# Reshaping a Minibinder Against Acyl-CoA Thioesterase-1, One Replacement at a Time

## The starting design and how it sat

The target was a bacterial acyl-CoA thioesterase-1, a member of an enzyme family that cuts the thioester bond of acyl-CoA molecules. The binder was a small, mostly helical protein of 94 residues. No assay was run: the structures, and every effect on binding described here, came from a model's predictions.

Target sequence: MNMTKEQMQWMVKVFQPEKTVASLPGAASLNEAACAALLGLDPGLYSAELARLAAGAKNATQALLADPQIAAMVDRLPLQAGARVFALGDSRTSDPQSWALILQEMLTARRPSDNISVVASAISGDTTTHALIRISEVLAGEPDWILFFIGLNDARTQGNEPTKTIVHHAETARNFAELRSRIARETKARRIWVTPVPVNENRVSNHWALAAFGVRFLNKDVAEVAAAMRGLDDPVIDLFQRFDKPSLDALLMDDGLHFTEAGQQRIALEILRSWSDLK

Starting binder sequence: KKTAKEVFDDAKKKNGDPKTQQDHLFVFFDYMKANADSDDNDDFNEFLIELAKRFRKYHPDDLSSLFPFFLAKLREKFYGGGGAFSVLRLLRRR

A model of the two together, with the target as the first chain:
């Protein structure tokens, strides 16, 4: 069966086979042809779609930096030369046009001699439990900063007639605290936590792929994750309440869950603005 | 060390041609076990391409059974406990 263009674009944006497989013990690296095959795509179509998504990130970067106030925010980020920033997240961050890539490109454009890196350490579907399992690999990358944009999937329900979220928010709070404690003991890396952005519940429920897995979200459960994160004794960028409903709906894809190109641009801006205002 | 063909042939001798998602999961684990000491990325990539082709042969019309969803289930087994422990034991050759 041939996928529609829209289905192909969703698959490429949402799944990164190379990241999923790299997390498996003993697995080797994937090349682009293998990734295409795993997605059921022609390699030429896959490569073209990756290029289109990357071009979207470049366009977002150019649009943001056209505003001198935004460019000044980049210039004053509290990052020393050689700083290594890790964005720990899920599919909203592993996106080939994600806010993390846009942030890296803005730093490259504005501060090229500083050699600052922003690396996405993000795997589609990951919960805070998955983050605990792989945090040691993040720390091996010797971060100076870790930006957490994770916990949305803790609030996911999945399967037929579920009676609980994948991770109850009380356990989410314990997982956040354990992540914070491990990092504080093992490194001087600075930590910033980004609360999950709400979903569009109706779009999620009606999406062909999410419905096939029985994936659902209730924003009341997402709110509990945001509340757990706000309880941390670390800087928190609170995006859960940042957008009114029309604005939120414009940032989300038809799946009600993942960000459009414009959505990733706006998330990059809101993270940049909030980060540049921190002490 | 086994080639992709040898792994698929062994699976066929044991239980017939792999058809279900679970069958393909076991083929993946059998390949990983047989090649645990290999660092040949090209061979690994060729195996995964062949696995995906064979998977699509049995699931051509069901988008919910596409290989990305299989990968999500594979990771769930690693983090869900039972399957991950079994794979680790196999890869360690104990």
């Amino acid at each position: 069966m041939n996928m529609t263009k829209e289905q192909m674009q969703w698959m490429v944006k949402v799944f990164q086979p190379e990241k999923t497989v790299a997390s498996l013990p003993g697995a080797a690296s994937l090349n682009e042809a293998a990734c295409a095959a795993l997605l059921g795509l022609d390699p030429g179509l896959y490569s073209a779609e990756l290029a289109r998504l990357a071009a979207g990130a470049k366009n977002a970067t150019q649009a943001l930096l056209a505003d001198p106030q935004i460019a000044a925010m980049v210039d004053r980020l509290p990052l020393q030369a050689g700083a290594r920033v890790f964005a720990l997240g899920d599919s909203r961050t592993s996106d080939p046009q994600s806010w993390a890539l846009i942030l890296q490109e803005m730093l490259t454009a504005r501060r090229p001699s500083d050699n600052i890196s922003v690396v996405a350490s993000a795997i589609s579907g990951d919960t805070t439990t998955h983050a605990l399992i792989r945090i040691s690999e993040v720390l091996a990358g010797e971060p100076d900063w870790i930006l957490f944009f994770i916990g949305l999937n803790d609030a996911r329900t999945q399967g037929n007639e579920p009676t609980k979220t994948i991770v109850h928010h009380a356990e989410t709070a314990r997982n956040f605290a354990e992540l914070r404690s491990r990092i504080a003991r093992e490194t001087k890396a600075r930590r910033i936590w980004v609360t999950p952005v709400p979903v569009n519940e109706n779009r999620v429920s009606n999406h062909w792929a999410l419905a096939a897995f029985g994936v659902r979200f209730l924003n009341k459960d997402v709110a509990e994750v945001a509340a757990a994160m706000r309880g941390l004794d670390d800087p928190v960028i609170d995006l859960f309440q940042r957008f009114d409903k029309p604005s939120l709906d414009a940032l989300l894809m038809d799946d009600g869950l993942h960000f459009t190109e414009a959505g990733q641009q706006r998330i990059a801006l809101e993270i940049l603005r909030s980060w540049s205002d921190l002490k | 060390k086994k080639t992709a063909k040898e792994v698929f042939d062994d699976a066929k001798k044991k239980n017939g041609d792999p058809k279900t998602q679970q069958d393909h999961l076991f083929v993946f684990f059998d390949y990983m076990k047989a090649n645990a000491d290999s660092d040949d990325n090209d061979d690994f990539n060729e195996f995964l391409i062949e696995l995906a082709k064979r998977f699509r042969k049995y699931h051509p019309d069901d988008l919910s059974s596409l290989f990305p969803f299989f990968l999500a289930k594979l990771r769930e087994k690693f983090y869900g406990g039972g399957g991950a422990f079994s794979v680790l034991r196999l890869l360690r050759r104990r």

In its modelled pose, the starting binder laid its helices over a largely greasy surface. The binder's F28 and M32, on its second helix, met the target loop at L24, G26 and A27. Its third helix ran alongside: F44 packed against target V21, A27, A28 and L30, while I49 and A52 lay against A37 and its neighbors. Among them, the side chain of binder N45 hydrogen-bonded to the backbone of target S29 and N31.

The binder's fourth helix covered another stretch. L63 touched target M1 and W208, P68 sat against M11, F15 and L39, and L71 packed on P17, T20 and V21. Further along, R75 formed a salt bridge with target D126 and a hydrogen bond with S23, despite having the like-charged R134 nearby. The binder's Y79, in the following loop, rested on target H130 and I133.

In each round below, replacements were made in the parent sequence, meaning the best-predicted design so far.

## Round 1: L to F at position 63, F to E at position 85

Against the target, the variant with L to F at position 63 and F to E at position 85 was predicted to perform better than the parent sequence. It became the new parent.

Position 63 lies on the binder's fourth helix. The old leucine touched target M1 and W208; the new phenylalanine kept W208 but let go of M1. A backbone link between binder P60 and target M1 also disappeared. Position 85, on the last helix, had no lasting contact with the target before or after. An aromatic ring may suit the neighborhood of W208, but the replacements came together, so neither can claim the gain.

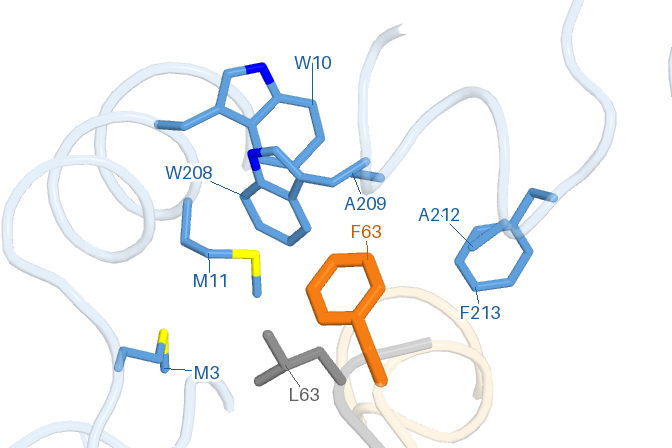
Close-up of L to F at position 63, with the old side chain in gray, the new one in orange and target residues including M11, W208 and F213 in blue. Only one of the repeated predictions is pictured each time, with dashes for its possible hydrogen bonds; only those that persist from model to model count as bonds in the text.

## Round 2: S to P at position 65, R to K at position 75

Here's my read on S to P at position 65 with R to K at position 75: probably a large loss in affinity, as predicted. The parent stayed as it was.

Both positions are on the fourth helix. S65 had made no lasting contact, and P65 only grazed target M3 and M11. At position 75, lysine kept the salt bridge with target D126 and gained a hydrogen bond to the backbone of S124. It gave up arginine's bond to S23 and its packing on T20, S23, L24 and I123. Nearby, binder L66 lost its hold on target M11. Lysine's slimmer side chain may have covered the surface less well, though the proline could equally be to blame.

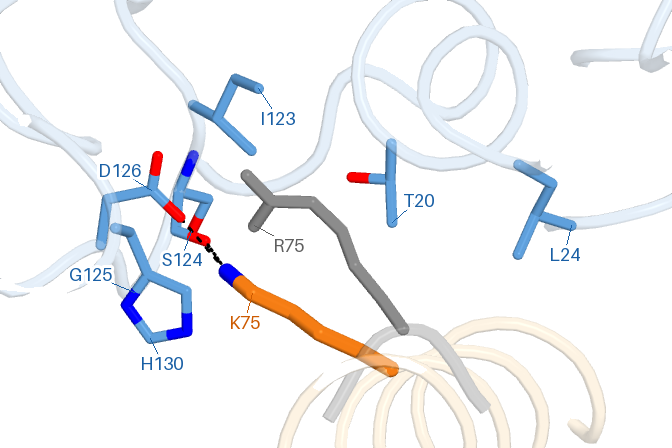
Close-up of R to K at position 75, with target residues including T20, I123, S124 and D126.

## Round 3: L to F at 66, F to L at 67, P to L at 68, R to Y at 75

With L to F at position 66, F to L at 67, P to L at 68 and R to Y at 75 in place, predicted binding to the target was far weaker than for the parent sequence, which was kept.

In the parent, this face of the fourth helix was busy: L66 on target M11, F67 on L38, P68 on M11, F15 and L39, and R75 paired with D126. The model could not place the variant reliably, so its new contacts cannot be read. Tyrosine carries no positive charge to pair with D126, which may have contributed, but the effects of the replacements cannot be separated.

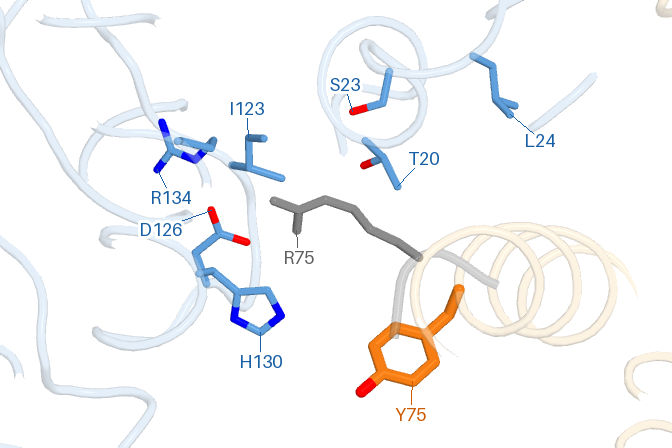
Close-up of R to Y at position 75, with target residues including S23, I123, D126 and R134.

## Round 4: D to N at position 61, L to E at position 71

Against the target, the variant with D to N at position 61 and L to E at position 71 was predicted to perform far worse than the parent sequence. Neither replacement was carried forward.

Position 61 is in the loop before the fourth helix, where D61 had brushed target M1; N61 brushed M1 and N2. Position 71 changed more. Leucine had packed on target V21 and L38, whereas glutamate packed on T20 alone. The whole binder shifted, and M32 lost its contacts with target G26 and A27, although F67 gained P17 and L39. Placing a negative charge beside greasy V21 and L38 may have been costly, but the loss belongs to the pair.

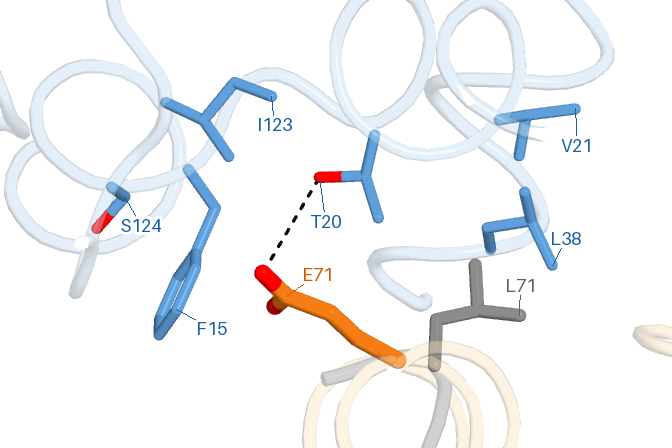
Close-up of L to E at position 71, with target residues including T20, V21, L38 and S124.

## Round 5: N to A at position 41

Here's my read on N to A at position 41: probably no real difference in predicted affinity. The parent sequence kept its asparagine.

N41, on the third helix, had hydrogen-bonded to target S29. Alanine cannot make a side-chain hydrogen bond, and it only skimmed A28 and S29. Since the prediction hardly moved, that bond was probably contributing little.

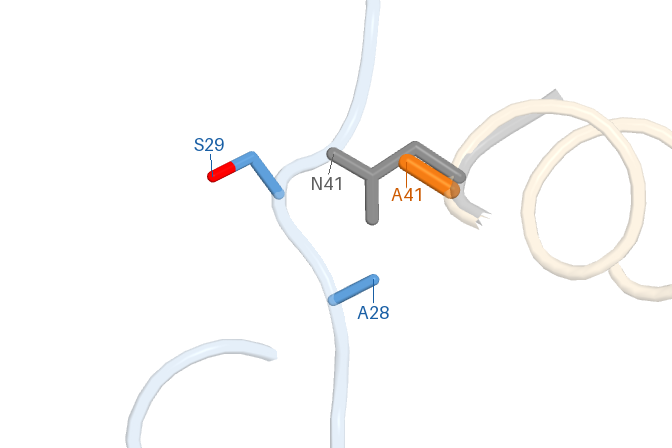
Close-up of N to A at position 41, with target residues A28 and S29.

## Round 6: R to V at position 56, L to V at position 66

With R to V at position 56 and L to V at position 66 in place, predicted binding to the target was weaker than for the parent sequence, which remained unchanged.

R56, near the end of the third helix, had lain against target G40; V56 packed on M1 instead. On the fourth helix, L66 had packed on target M11, and V66 found no lasting partner. Valine is smaller than leucine and may not have filled the space beside M11. How much each replacement contributed is unknown.

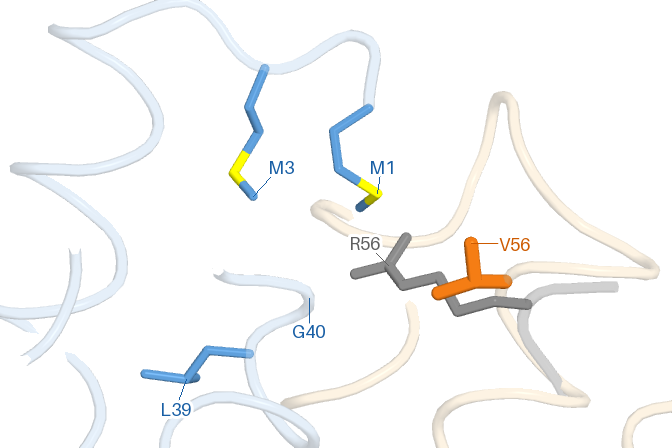
Close-up of R to V at position 56, with target residues M1, M3, L39 and G40.

## Round 7: R to I at position 56, R to K at position 75

Against the target, the variant with R to I at position 56 and R to K at position 75 was predicted to perform far worse than the parent sequence. Both arginines stayed.

The parent's R56 packed on target G40, while R75 combined its salt bridge to D126 with a hydrogen bond to S23 and packing on T20, L24 and I123. The variant had no trustworthy placement, so what I56 and K75 would touch is unclear. The contacts therefore do not explain the loss or divide it between the replacements.

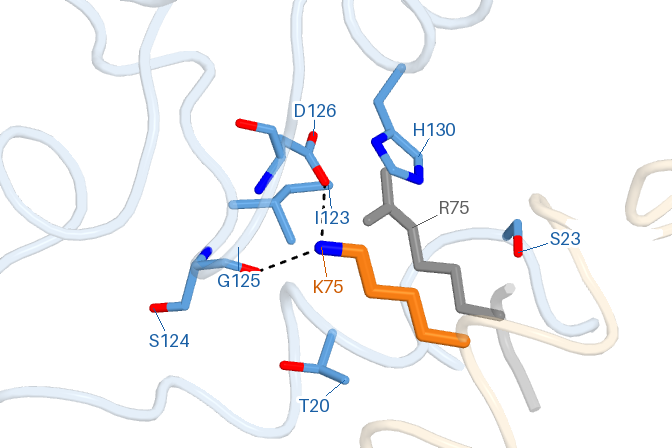
Close-up of R to K at position 75, with target residues including S23, S124, D126 and H130.

## Round 8: N to Y at 41, F to I at 67, P to G at 68, Y to W at 79

Here's my read on N to Y at position 41, F to I at 67, P to G at 68 and Y to W at 79: probably a large loss in predicted affinity. The parent sequence carried on unaltered.

Y41 packed on target G26 and S29, replacing asparagine's hydrogen bond to S29. I67 held L38 and added L39. G68, however, lost all of proline's contacts with target M11, F15 and L39. W79 packed on H130 and I133 but gave up tyrosine's hydrogen bond to the backbone of S23. The pose also shifted. Glycine has no side chain to cover the greasy patch, which may be part of the answer; the other replacements may matter too.

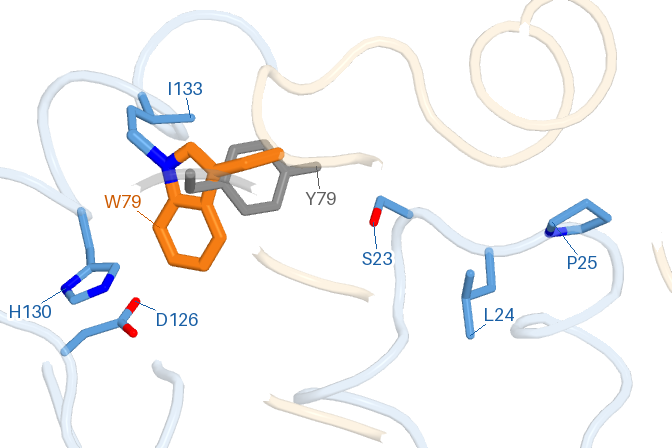
Close-up of Y to W at position 79, with target residues including S23, P25, H130 and I133.

## Round 9: L to H at position 71

With L to H at position 71 in place, predicted binding to the target was far stronger than for the parent sequence. The histidine was carried forward.

Leucine had packed on target V21 and L38. Histidine turned to different partners: it packed on F15, T20 and S124, and hydrogen-bonded to T20 and to the backbone of S124. Elsewhere, binder L48 gained A34 and F63 gained N2 and G40, while N41 lost its bond to S29. The likely advantage was a side chain both aromatic and polar, able to pack and hydrogen-bond in the same place.

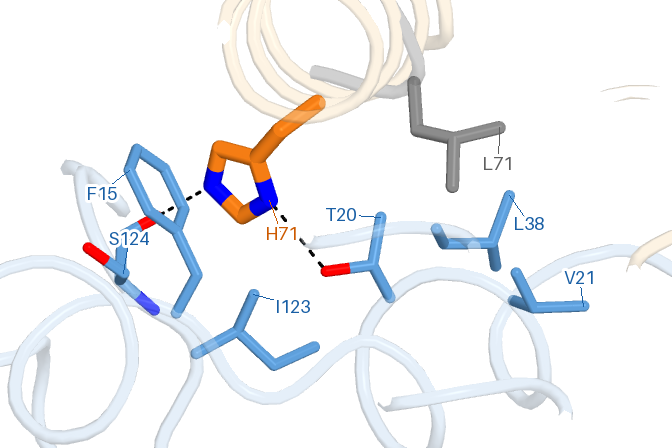
Close-up of L to H at position 71, with target residues including F15, T20, L38 and S124.

## Round 10: F to Y at position 28

Against the target, the F to Y variant at position 28 was predicted to perform worse than the parent sequence, so phenylalanine stayed.

This second-helix residue packed on target L24 both before and after. Around it, binder M32 lost target A27 and L74 lost T20. Tyrosine adds a polar hydroxyl group to an otherwise greasy contact, which may have been unwelcome.

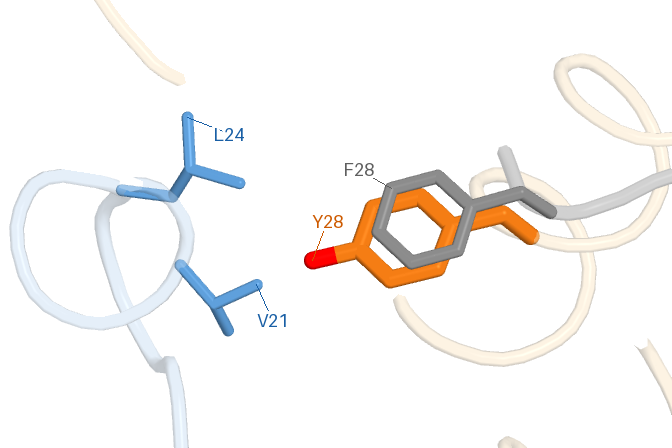
Close-up of F to Y at position 28, with target residues V21 and L24.

## Round 11: N to D at position 45, G to L at position 83

Here's my read on N to D at position 45 with G to L at position 83: probably a large loss in predicted affinity. The parent was retained.

N45 was embedded in the third-helix interface, hydrogen-bonded to the backbone of target S29 and N31 and packed on L30, N31 and A34. G83, in a loop, only grazed target P25. The variant could not be placed dependably. Aspartate is close to asparagine in size but brings a negative charge, which may not suit that spot; the leucine could also have done the harm.

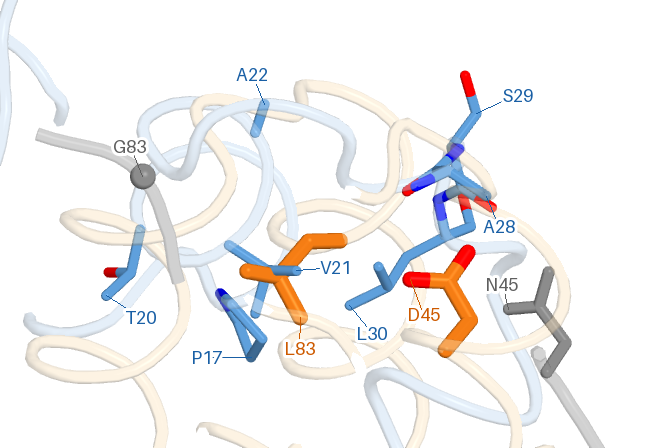
Close-up of N to D at position 45 and G to L at position 83, laid onto the parent's pose, with target residues including V21, A28, S29 and L30.

## Round 12: D to P at position 61

With D to P at position 61 in place, predicted binding to the target was far weaker than for the parent sequence. The aspartate was kept.

D61 had made only passing contact with target M1, and the model gave no dependable position for P61. So slight a contact does not account for so large a predicted loss.

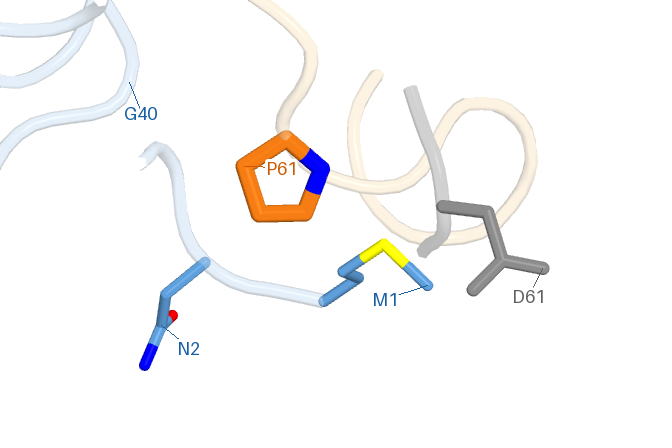
Close-up of D to P at position 61, laid onto the parent's pose, with target residues M1, N2 and G40.

## Round 13: R to M at position 56

Against the target, the R to M variant at position 56 was predicted to perform far worse than the parent sequence, and the arginine remained.

By this stage R56 had no lasting contact with the target, and M56 could not be placed with confidence. The replacement removed a positive charge, but the contacts do not show why that should matter so much.

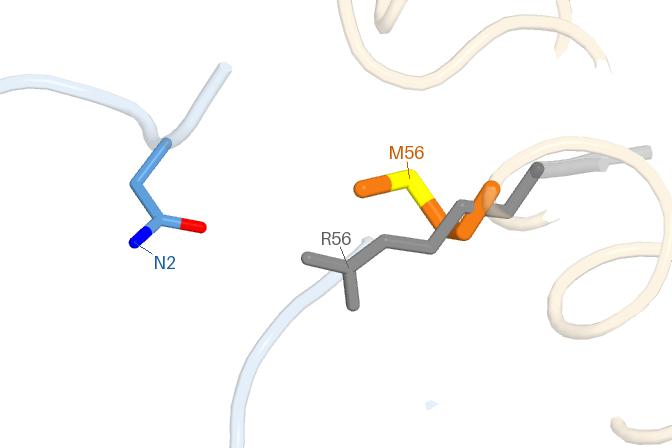
Close-up of R to M at position 56, laid onto the parent's pose, with target residue N2.

## Round 14: M to L at position 32

Here's my read on M to L at position 32: probably no real difference in predicted affinity. The parent sequence kept methionine.

On the second helix, M32 had packed on target A27, while L32 packed on L24. Binder Y79 also picked up target T129. Both side chains are greasy and similar in size, which probably explains the near-tie.

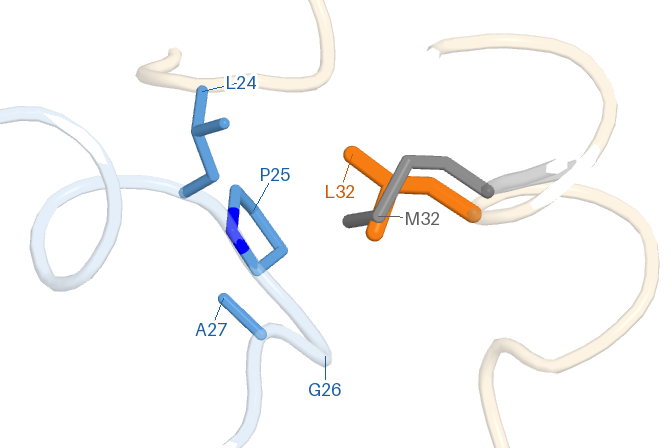
Close-up of M to L at position 32, with target residues L24, P25, G26 and A27.

## Round 15: F to H at 28, P to G at 60, F to Y at 63, S to H at 64

With F to H at position 28, P to G at 60, F to Y at 63 and S to H at 64 in place, predicted binding to the target was far weaker than for the parent sequence. All were set aside.

H28 merely brushed target L24, where phenylalanine had packed. G60 lost proline's faint touch on M1. Y63 exchanged N2 for M1 while keeping G40, and H64 stayed on M3, as serine had. Binder L48 also lost target A34. Histidine is more polar than phenylalanine and may be a poorer partner for L24, but the combined loss cannot be assigned to it alone.

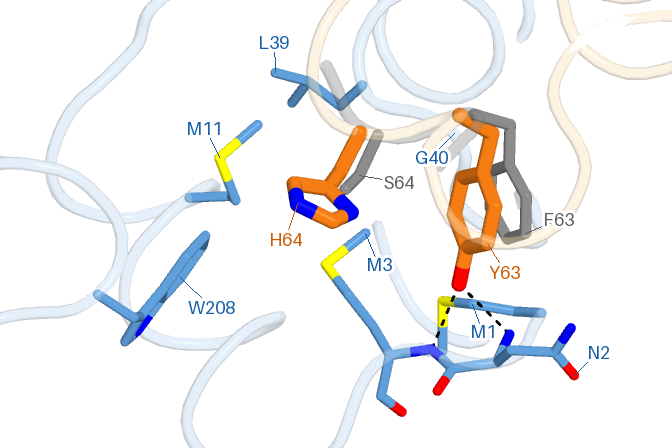
Close-up of F to Y at position 63 and S to H at position 64, with target residues including M1, M3, G40 and W208.

## Round 16: H to W at position 71

Against the target, the H to W variant at position 71 was predicted to perform worse than the parent sequence. Histidine held its place.

Tryptophan packed on target V21, L24 and L38, leaving F15, T20 and S124. Histidine's hydrogen bonds to T20 and the backbone of S124 vanished. Tryptophan's larger greasy surface apparently did not repay those lost polar contacts.

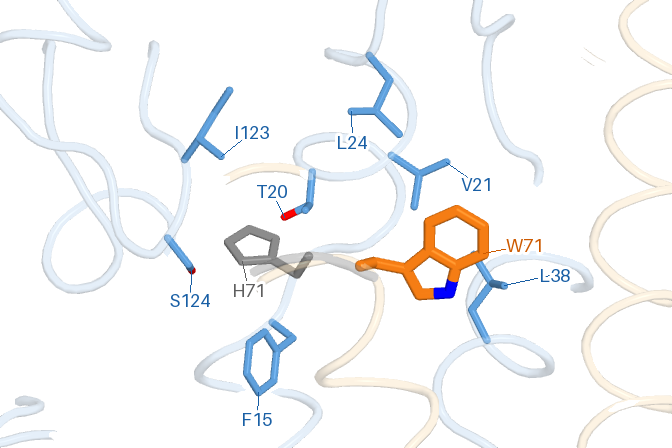
Close-up of H to W at position 71, with target residues including F15, T20, L24 and S124.

## Round 17: A to I at 36, N to S at 41, S to F at 64, Y to P at 79

Here's my read on A to I at position 36, N to S at 41, S to F at 64 and Y to P at 79: probably a gain in predicted affinity. All were carried into the new parent sequence.

I36, in a loop, brushed target P25 and G26, where alanine had no steady contact. S41 skimmed A28 and S29, F64 packed on M3 as serine had, and P79 kept tyrosine's contact with I133. The pose shifted: F44 regained A27, and the backbones of binder G81 and G82 hydrogen-bonded to target E137 and S121. Phenylalanine offers M3 a larger greasy surface than serine, a possible help, but no single replacement can be credited.

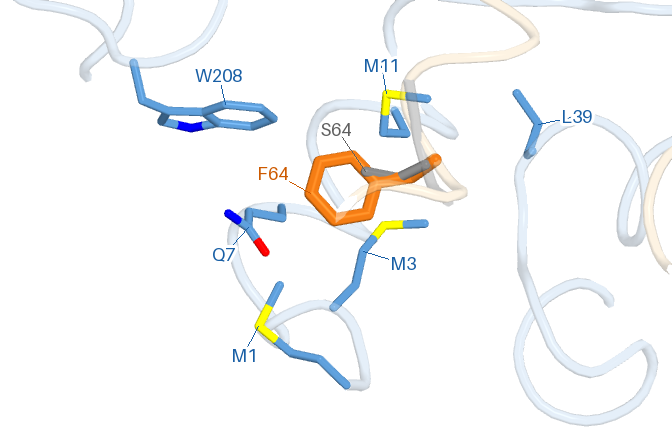
Close-up of S to F at position 64, with target residues including M1, M3, M11 and W208.

## The design that came out ahead

The parent sequence left by round 17 was the best overall, with predicted binding far stronger than the starting design's.

Final binder sequence: KKTAKEVFDDAKKKNGDPKTQQDHLFVFFDYMKANIDSDDSDDFNEFLIELAKRFRKYHPDDFFSLFPFFHAKLREKFPGGGGAESVLRLLRRR

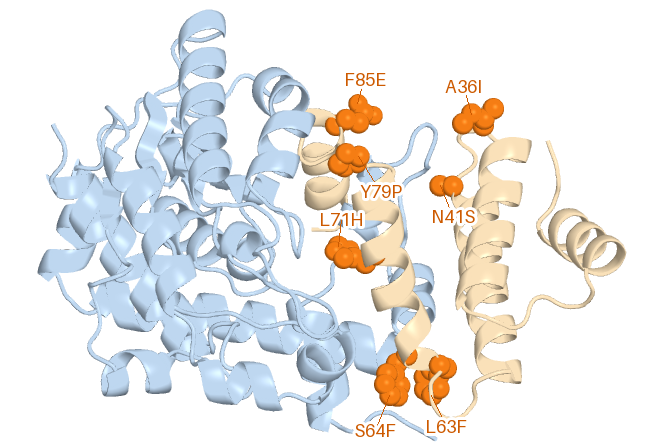
The whole final complex, with the target in pale blue, the binder in pale orange and the side chains that differ from the start shown as orange spheres.

## What this target wants from a binder

The predictions favor a greasy core with a few well-placed polar contacts. On the second helix, keep phenylalanine at position 28 against target L24: tyrosine alone was worse, and histidine appeared in a losing set. Position 32 accepts methionine or leucine. On the third helix, F44, L48, I49 and A52 line the target's greasy surface from V21 to L38, while N45 bonds to the backbone of S29 and N31. Aspartate at 45 is best avoided, though it was tested only alongside another replacement.

Position 71 gives the clearest lesson. Histidine, which packs and hydrogen-bonds around target F15, T20 and S124, was favored over leucine and tryptophan in single replacements. Glutamate fell in a losing pair.

Elsewhere on the fourth helix, phenylalanines at 63 and 64 belonged to gaining sets and offer greasy surface to target M1 and M3. Keeping L66, F67 and P68 is the cautious choice, since changes there appeared only in losing sets. So is keeping R75, which pairs with D126; lysine and tyrosine were never tested there alone.

Keep arginine at 56 and avoid proline at 61: methionine at 56 and proline at 61 each brought a large predicted loss alone, for reasons the contacts leave open. Position 41 is more forgiving, as alanine made little difference and serine sat in a gaining set. Proline at 79 also came with a gain, but its own share is unknown.